Side-chain swaps in a nanobody against ribonuclease VapC

The starting design was a nanobody (VHH) modelled against helices and adjoining loops of ribonuclease VapC from Actinomycetes. All structures were computed, and each change in binding reflects how a structure prediction model rated the variant's interface, with nothing measured.

Target sequence: MVTYYYLDSSVAVRIVLGHSSSAAQWFDSTTGRDDDRVVSSRILRTEITRVLRRESLPVTVRDQVLDYVDTIPLDHAVLQEAEAIIPHIRTLDAIHLASALRSGLEDLAVVTHDTTMKSVAAAIGFRITDPVG

Starting nanobody: QVQLQESGGGLVQPGGSLRLSCAASGDISSVHRVGWYRQAPGHQRELVAVKLLGWIKGYTESVKGRFTISRDNARKMVYLQMNSLKPEDTAVYYCNAKASENGDPDSPSTDYWGQGTQVTVSS

This is the structural model for those sequences.
């Protein structure tokens, strides 16, 4: 049985920038197991790229994370789902949750360090994990 | 406070190799990023290589495939292995460590720098 982990930007950015050793260890161990898959929205690549440019880091650093993340396409249906989320949440976070919802994956946990995302994702019925702590 | 001391620079022929070392002292517990920068006369300081936590490394395009950054946490050392050196690699090389408060990507960070070591690639 495969367990899916939906990776949001709050965790991914901390991995990429080296701000959380526990998140990096979680990512390395999880992506090294056949029973686990990490997924995220296509928007994650844009978010990581903008962060790397802000930090004046080589953009190719993103590949060392994103090569191990299966991408859910960002389309009109995902955007409509994001608009329908009733609790207040930032636009990009709503897109992430909508992507998770539309994935149709039964054994999926949302991986986030953002307290608002934790609250909204739990209210929708997702399992939550926070490898940052 | 973090103190950084580079060593290993020198004169080398084109195609040669050098290994730069950077010894860190002080409280390195908040250091999340280490790197090497270089500055040639008349140029701005540029990133050469960066190492973050875990497996993540970044290189400027001109050194990719020739230079390797590594970190020995037990010895508080950062290294830059430089292979296939070219005259355009001639510069002063600086070790850098970046520390952040609370591990927050949006919080201010402090940069620490060494005094630099000269690398000269010439026949």
């Amino acid at each position: 049985m495969v367990t899916y982990y939906y990776l949001d930007s709050s965790v991914a950015v901390r991995i990429v920038l080296g701000h959380s050793s526990s998140a990096a260890q979680w990512f390395d161990s999880t992506t090294g197991r056949d029973d686990d898959r990490v997924v995220s929205s296509r928007i994650l690549r844009t978010e990581i790229t903008r962060v790397l440019r802000r930090e004046s880091l080589p953009v190719t650093v993103r590949d060392q994370v994103l090569d191990y993340v299966d991408t859910i396409p960002l389309d009109h249906a995902v955007l409509q789902e994001a608009e329908a989320i009733i609790p207040h949440i930032r636009t990009l976070d709503a897109i992430h949750l909508a992507s998770a919802l539309r994935s149709g994956l039964e054994d999926l946990a949302v991986v986030t360090h953002d307290t608002t995302m934790k609250s909204v994702a739990a209210a929708i019925g997702f399992r939550i994990t926070d490898p940052v702590g | 406070q973090v103190q950084l001391q580079e060593s290993g620079g020198g004169l080398v022929q084109p195609g040669g190799s050098l290994r730069l070392s950077c010894a860190a002292s002080g409280d390195i517990s908040s250091v999340h990023r280490v790197g090497w920068y270089r500055q040639a006369p008349g140029h701005q300081r540029e990133l050469v290589a960066v190492k973050l936590l875990g497996w993540i490394k970044g290189y400027t395009e001109s050194v990719k495939g020739r230079f390797t950054i590594s970190r020995d946490n037990a010895r508080k050392m950062v290294y830059l292995q430089m292979n296939s050196l070219k005259p355009e690699d001639t510069a002063v090389y600086y070790c850098n460590a970046k520390a952040s408060e609370n591990g927050d990507p949006d919080s201010p960070s402090t940069d620490y720098w060494g005094q630099g070591t000269q690398v000269t690639v010439s026949s």

Numbering runs sequentially along each chain and follows no antibody scheme. CDR2 supplied much of the starting interface. Its W55 lay against target I15, A24, F27 and D28, while V50, L52, L53 and I56 added nonpolar contacts and the K57 backbone hydrogen-bonded to target Q64. In CDR1, H32 met target G18 and H19, and R33 met target L57, beside the contact of framework L47 with target P58. CDR3 reached target V13, R14 and H19 through S100, D104 and P105. Each variant was compared with the parent sequence, meaning the best design up to that point.

H32L and P105Q were tried together. Binder H32 had rested against target G18 and H19, and P105 against target V13, R14 and H19. The variant ranked far worse and was dropped. It could not be placed reliably on the target, so there were no new contacts to read, and neither swap could be blamed alone.

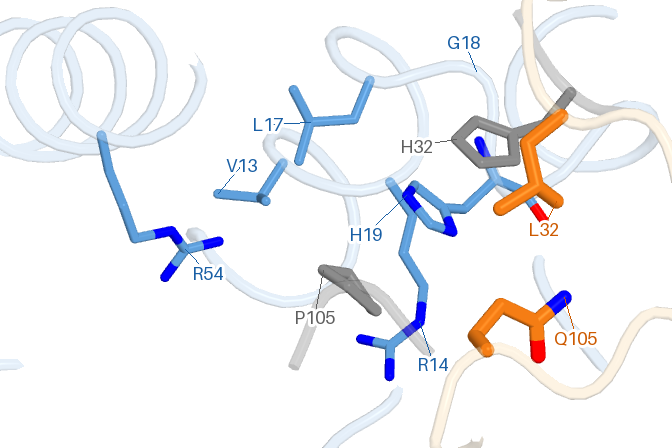
H32L and P105Q near target V13, R14, L17, G18, H19 and R54, with old side chains gray, new ones orange and target residues blue. Dashes in these pictures mark polar contacts in a single prediction; the text goes by what most predictions agree on, which may be fewer bonds.

P105D replaced only the proline that touched target V13, R14 and H19. Predicted affinity fell sharply, and the parent sequence stood. No dependable pose emerged. Both polar replacements may have sacrificed the ring's nonpolar contact and its restraint on the CDR3 backbone.

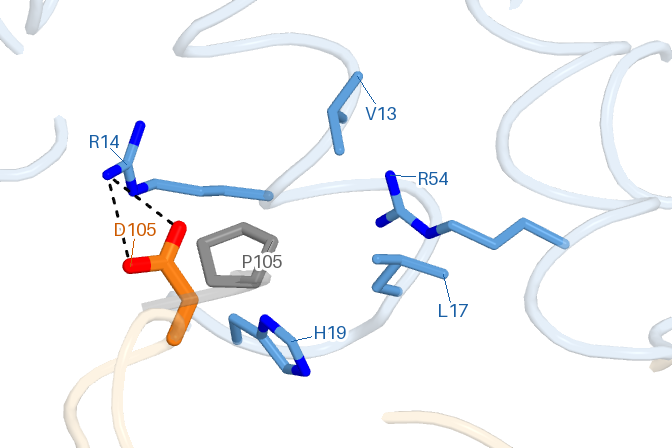
P105D beside target V13, R14, L17, H19 and R54.

H32L was then paired with I56V, altering the histidine by target G18 and H19 and the CDR2 isoleucine against target I15, V16 and Q64. The pair was predicted to destabilize the complex greatly and was discarded. Its placement was too uncertain to explain the loss, and the two effects could not be separated.

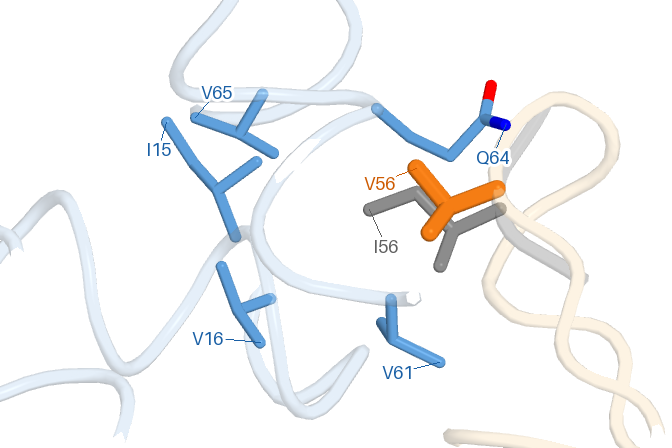
I56V near target I15, V16, V61, Q64 and V65.

L53V shortened a CDR2 leucine that contacted target G18 and S21. The modelled interface improved, and V53 entered the parent sequence. Valine kept both contacts, and neighbouring binder L52 now also reached target G18. The smaller side chain may have let CDR2 settle more closely against the glycine, where the target has no side chain to hold it off.

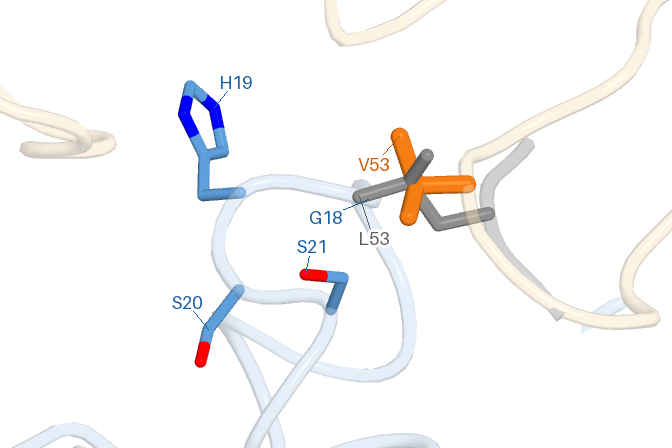
L53V beside target G18, H19, S20 and S21.

S109Q lengthened a CDR3 serine that had no lasting contact with the target. This variant ranked far worse, so serine stayed. The glutamine only grazed target H19. Binder L47 gained target L57, but binder I56 lost target V16 and binder P105 lost target V13. The longer side chain may have disturbed packing elsewhere while adding little of its own.

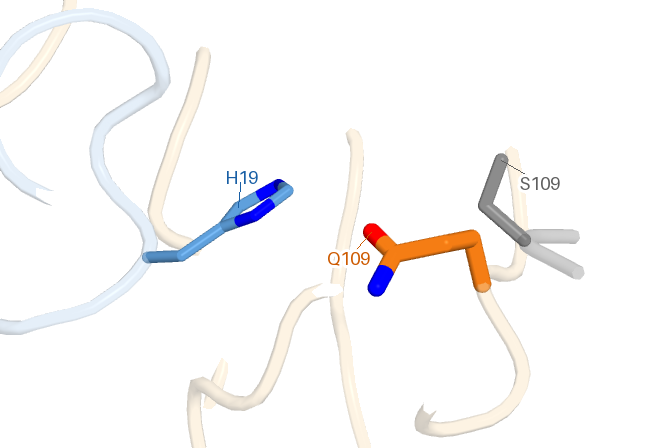
S109Q with target H19.

H32R replaced the CDR1 histidine, which in this parent sequence touched target G18 and H19 and hydrogen-bonded to the backbone of target L17. The modelled interface deteriorated severely, and histidine was retained. The variant had no trustworthy pose. A compact ring that both packs and hydrogen-bonds plausibly suits this loop better than a long, charged arginine. That would also fit the leucine variants, although each carried a second swap.

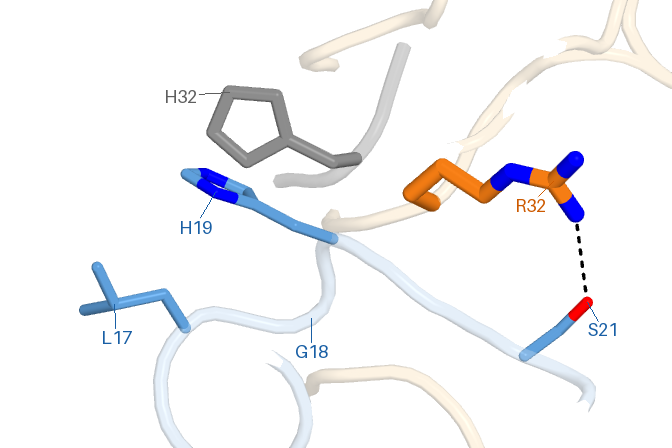
H32R near target L17, G18, H19 and S21.

I56P put proline in place of the CDR2 isoleucine that lay against target I15, V16 and Q64. Predicted affinity rose substantially, and the swap was carried forward. Proline touched only target I15. Next to it, binder W55 gained a hydrogen bond to the backbone of target A24 and lost contact with target D28, while binder R33 gained a hydrogen bond to the backbone of target E55. Since the residue itself touched less, the benefit probably came from loop shape. Proline restricts the backbone in a way that the valine tried earlier alongside H32L would not.

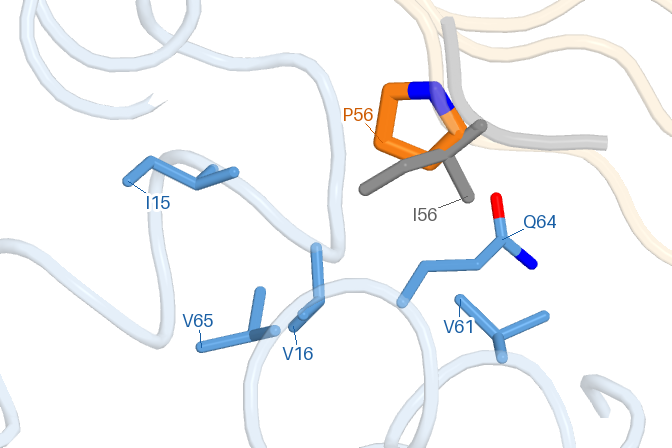
I56P near target I15, V16, V61, Q64 and V65.

V50I added one carbon to the CDR2 valine resting on target L57. It ranked far worse and was set aside. With no reliable pose, the contacts offered no explanation, though the space beside target L57 may be too tight for a larger side chain.

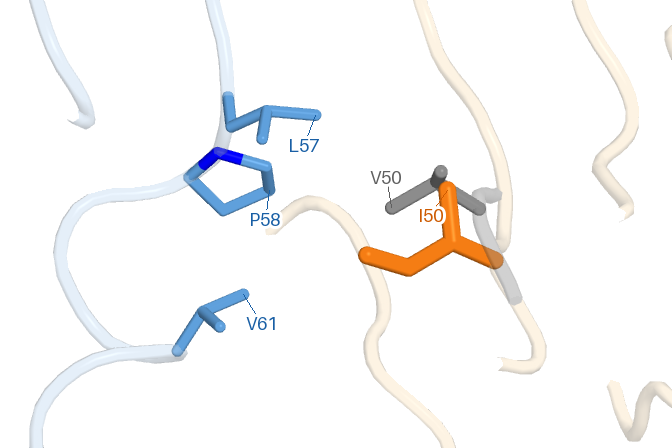
V50I beside target L57, P58 and V61.

S100H and D104S changed two CDR3 residues whose contacts were by then faint, S100 with target H19 and D104 with target R14 and H19. Predicted affinity fell steeply, and neither was kept. H100 settled against target H19, S104 made no persistent contact, and binder D106 formed a salt bridge with target R14. However, binder P105 lost target V13, R14 and H19. That displacement probably outweighed the gains, but either swap could have caused it.

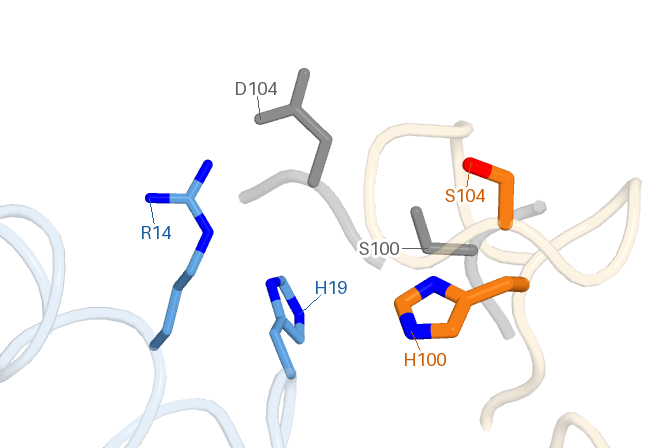
S100H and D104S with target R14 and H19.

K57S was combined with S109Q. The K57 backbone had hydrogen-bonded to target Q64, whereas S109 had no regular partner on the target. The modelled interface deteriorated greatly, leaving the parent sequence unchanged. The binder's position was uncertain. Because S109Q had already done poorly in an earlier background, this variant said little about K57S itself.

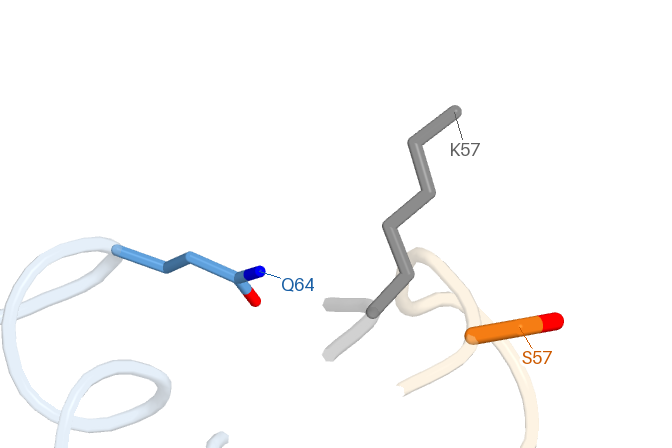
K57S with target Q64.

L52M and G103D altered CDR2 and CDR3 at once. L52 had contacted target L17 and G18, and G103 had only brushed target R14 and H19. The pair was predicted to stabilize the complex, and both joined the parent sequence. M52 kept the leucine's contacts and extended to target V16 and V61. D103 engaged target R14 through a salt bridge and a hydrogen bond from its own backbone. Binder R33 traded its hydrogen bond to the backbone of target E55 for a salt bridge with that residue, and binder L47 gained target L57. Flexible methionine plausibly fitted the nonpolar patch while aspartate complemented the arginine's charge, but neither swap was tested alone.

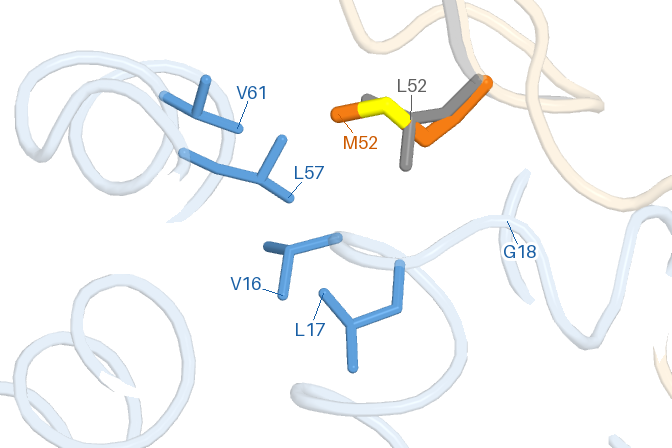
L52M among target V16, L17, G18, L57 and V61.

V50D placed a carboxylate where valine had met target L57. The variant ranked far worse and was rejected. The pose shifted, and D50 hardly reached target L57. New contacts appeared, including a hydrogen bond from binder R33 to the backbone of target V16, but R33 lost its salt bridge, L47 lost target L57 and M52 lost target L17. The cost of burying a charge against leucine likely drove the rearrangement.

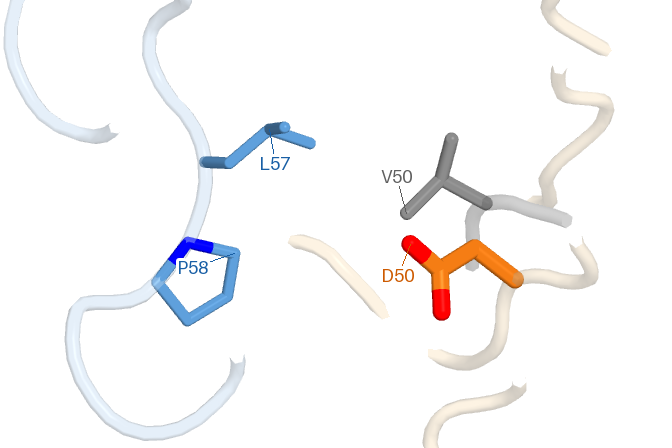
V50D beside target L57 and P58.

V50H exchanged the same valine, against target L57, for an imidazole ring. This was predicted to destabilize the complex strongly, so valine remained. H50 made only glancing contact with target L57, V61 and Q64. The binder again shifted and lost the same R33, L47 and M52 interactions, despite gains such as a hydrogen bond from H32 to target H19. Taken with isoleucine and aspartate, this suggested that position 50 needs to be both small and nonpolar.

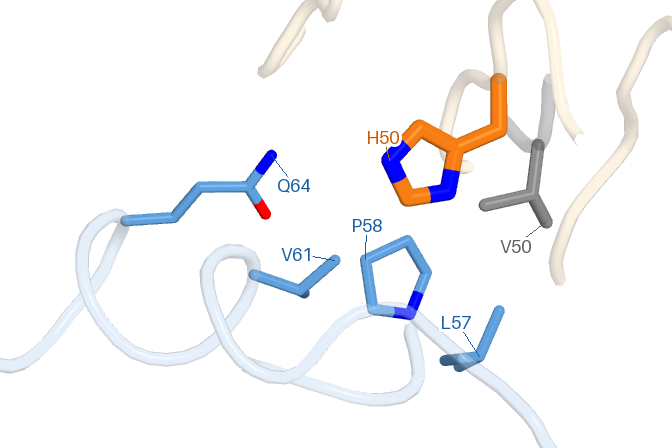
V50H near target L57, P58, V61 and Q64.

D106E lengthened a CDR3 aspartate that by now formed a salt bridge with target R54. Predicted affinity was essentially unchanged, and the parent sequence kept aspartate. Glutamate made the same salt bridge, suggesting that charge mattered more here than exact reach.

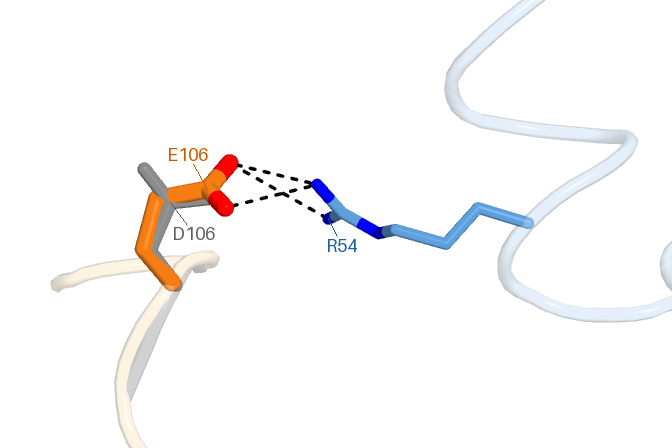
D106E with target R54.

K57S was tested alone, replacing the CDR2 lysine whose backbone bonded to target Q64. The modelled interface deteriorated sharply, and lysine stayed. No credible pose was found. A backbone bond does not explain this result, since serine could make one too. The lysine side chain may instead support the loop's shape or the local charge balance.

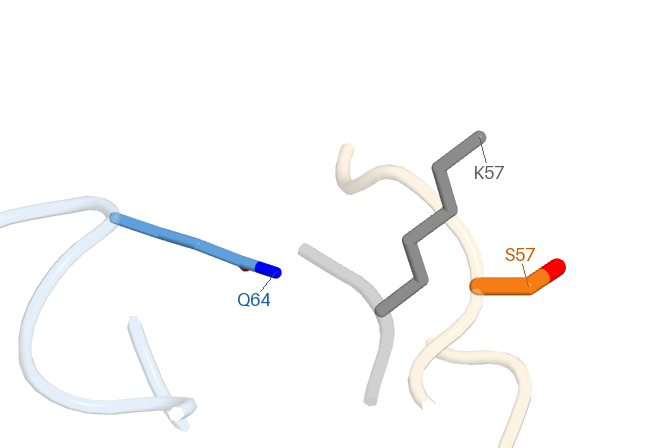
K57S beside target Q64.

The best design overall carried L52M, L53V, I56P and G103D. It ranked far better than the starting design, and its interface was predicted with confidence.

Final nanobody: QVQLQESGGGLVQPGGSLRLSCAASGDISSVHRVGWYRQAPGHQRELVAVKMVGWPKGYTESVKGRFTISRDNARKMVYLQMNSLKPEDTAVYYCNAKASENDDPDSPSTDYWGQGTQVTVSS

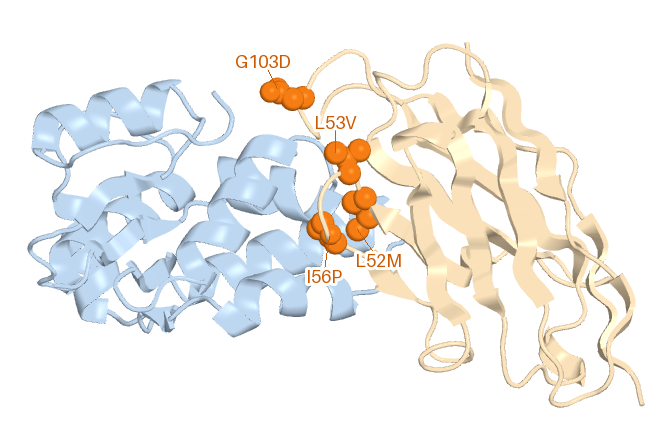
The whole final complex, with the target pale blue, the binder pale orange and the side chains that differ from the start as orange spheres.

Against this target, the predictions favored a largely nonpolar CDR2 at the centre of the interface. That meant a small V50 against target L57, a compact V53 over target G18 and S21, and the aromatic W55 against target I15, A24, F27 and Q64, though W55 itself was never varied. They also favored proline at 56, probably for loop shape, lysine at 57, and histidine at 32 beside the target's L17 backbone and H19. M52, reaching target V16 and V61, and D103, pairing with target R14, were supported only as a pair.

Around that centre, the favored design kept P105 against target V13 and R14 and matched the target's charges, with R33 facing target E55 and either acidic residue at 106 facing target R54. The predictions disfavored added bulk or polarity at 50, arginine at 32, serine at 57, aspartate at 105, and CDR3 changes that loosened the contacts of P105, even when the residues replaced had scarcely touched the target.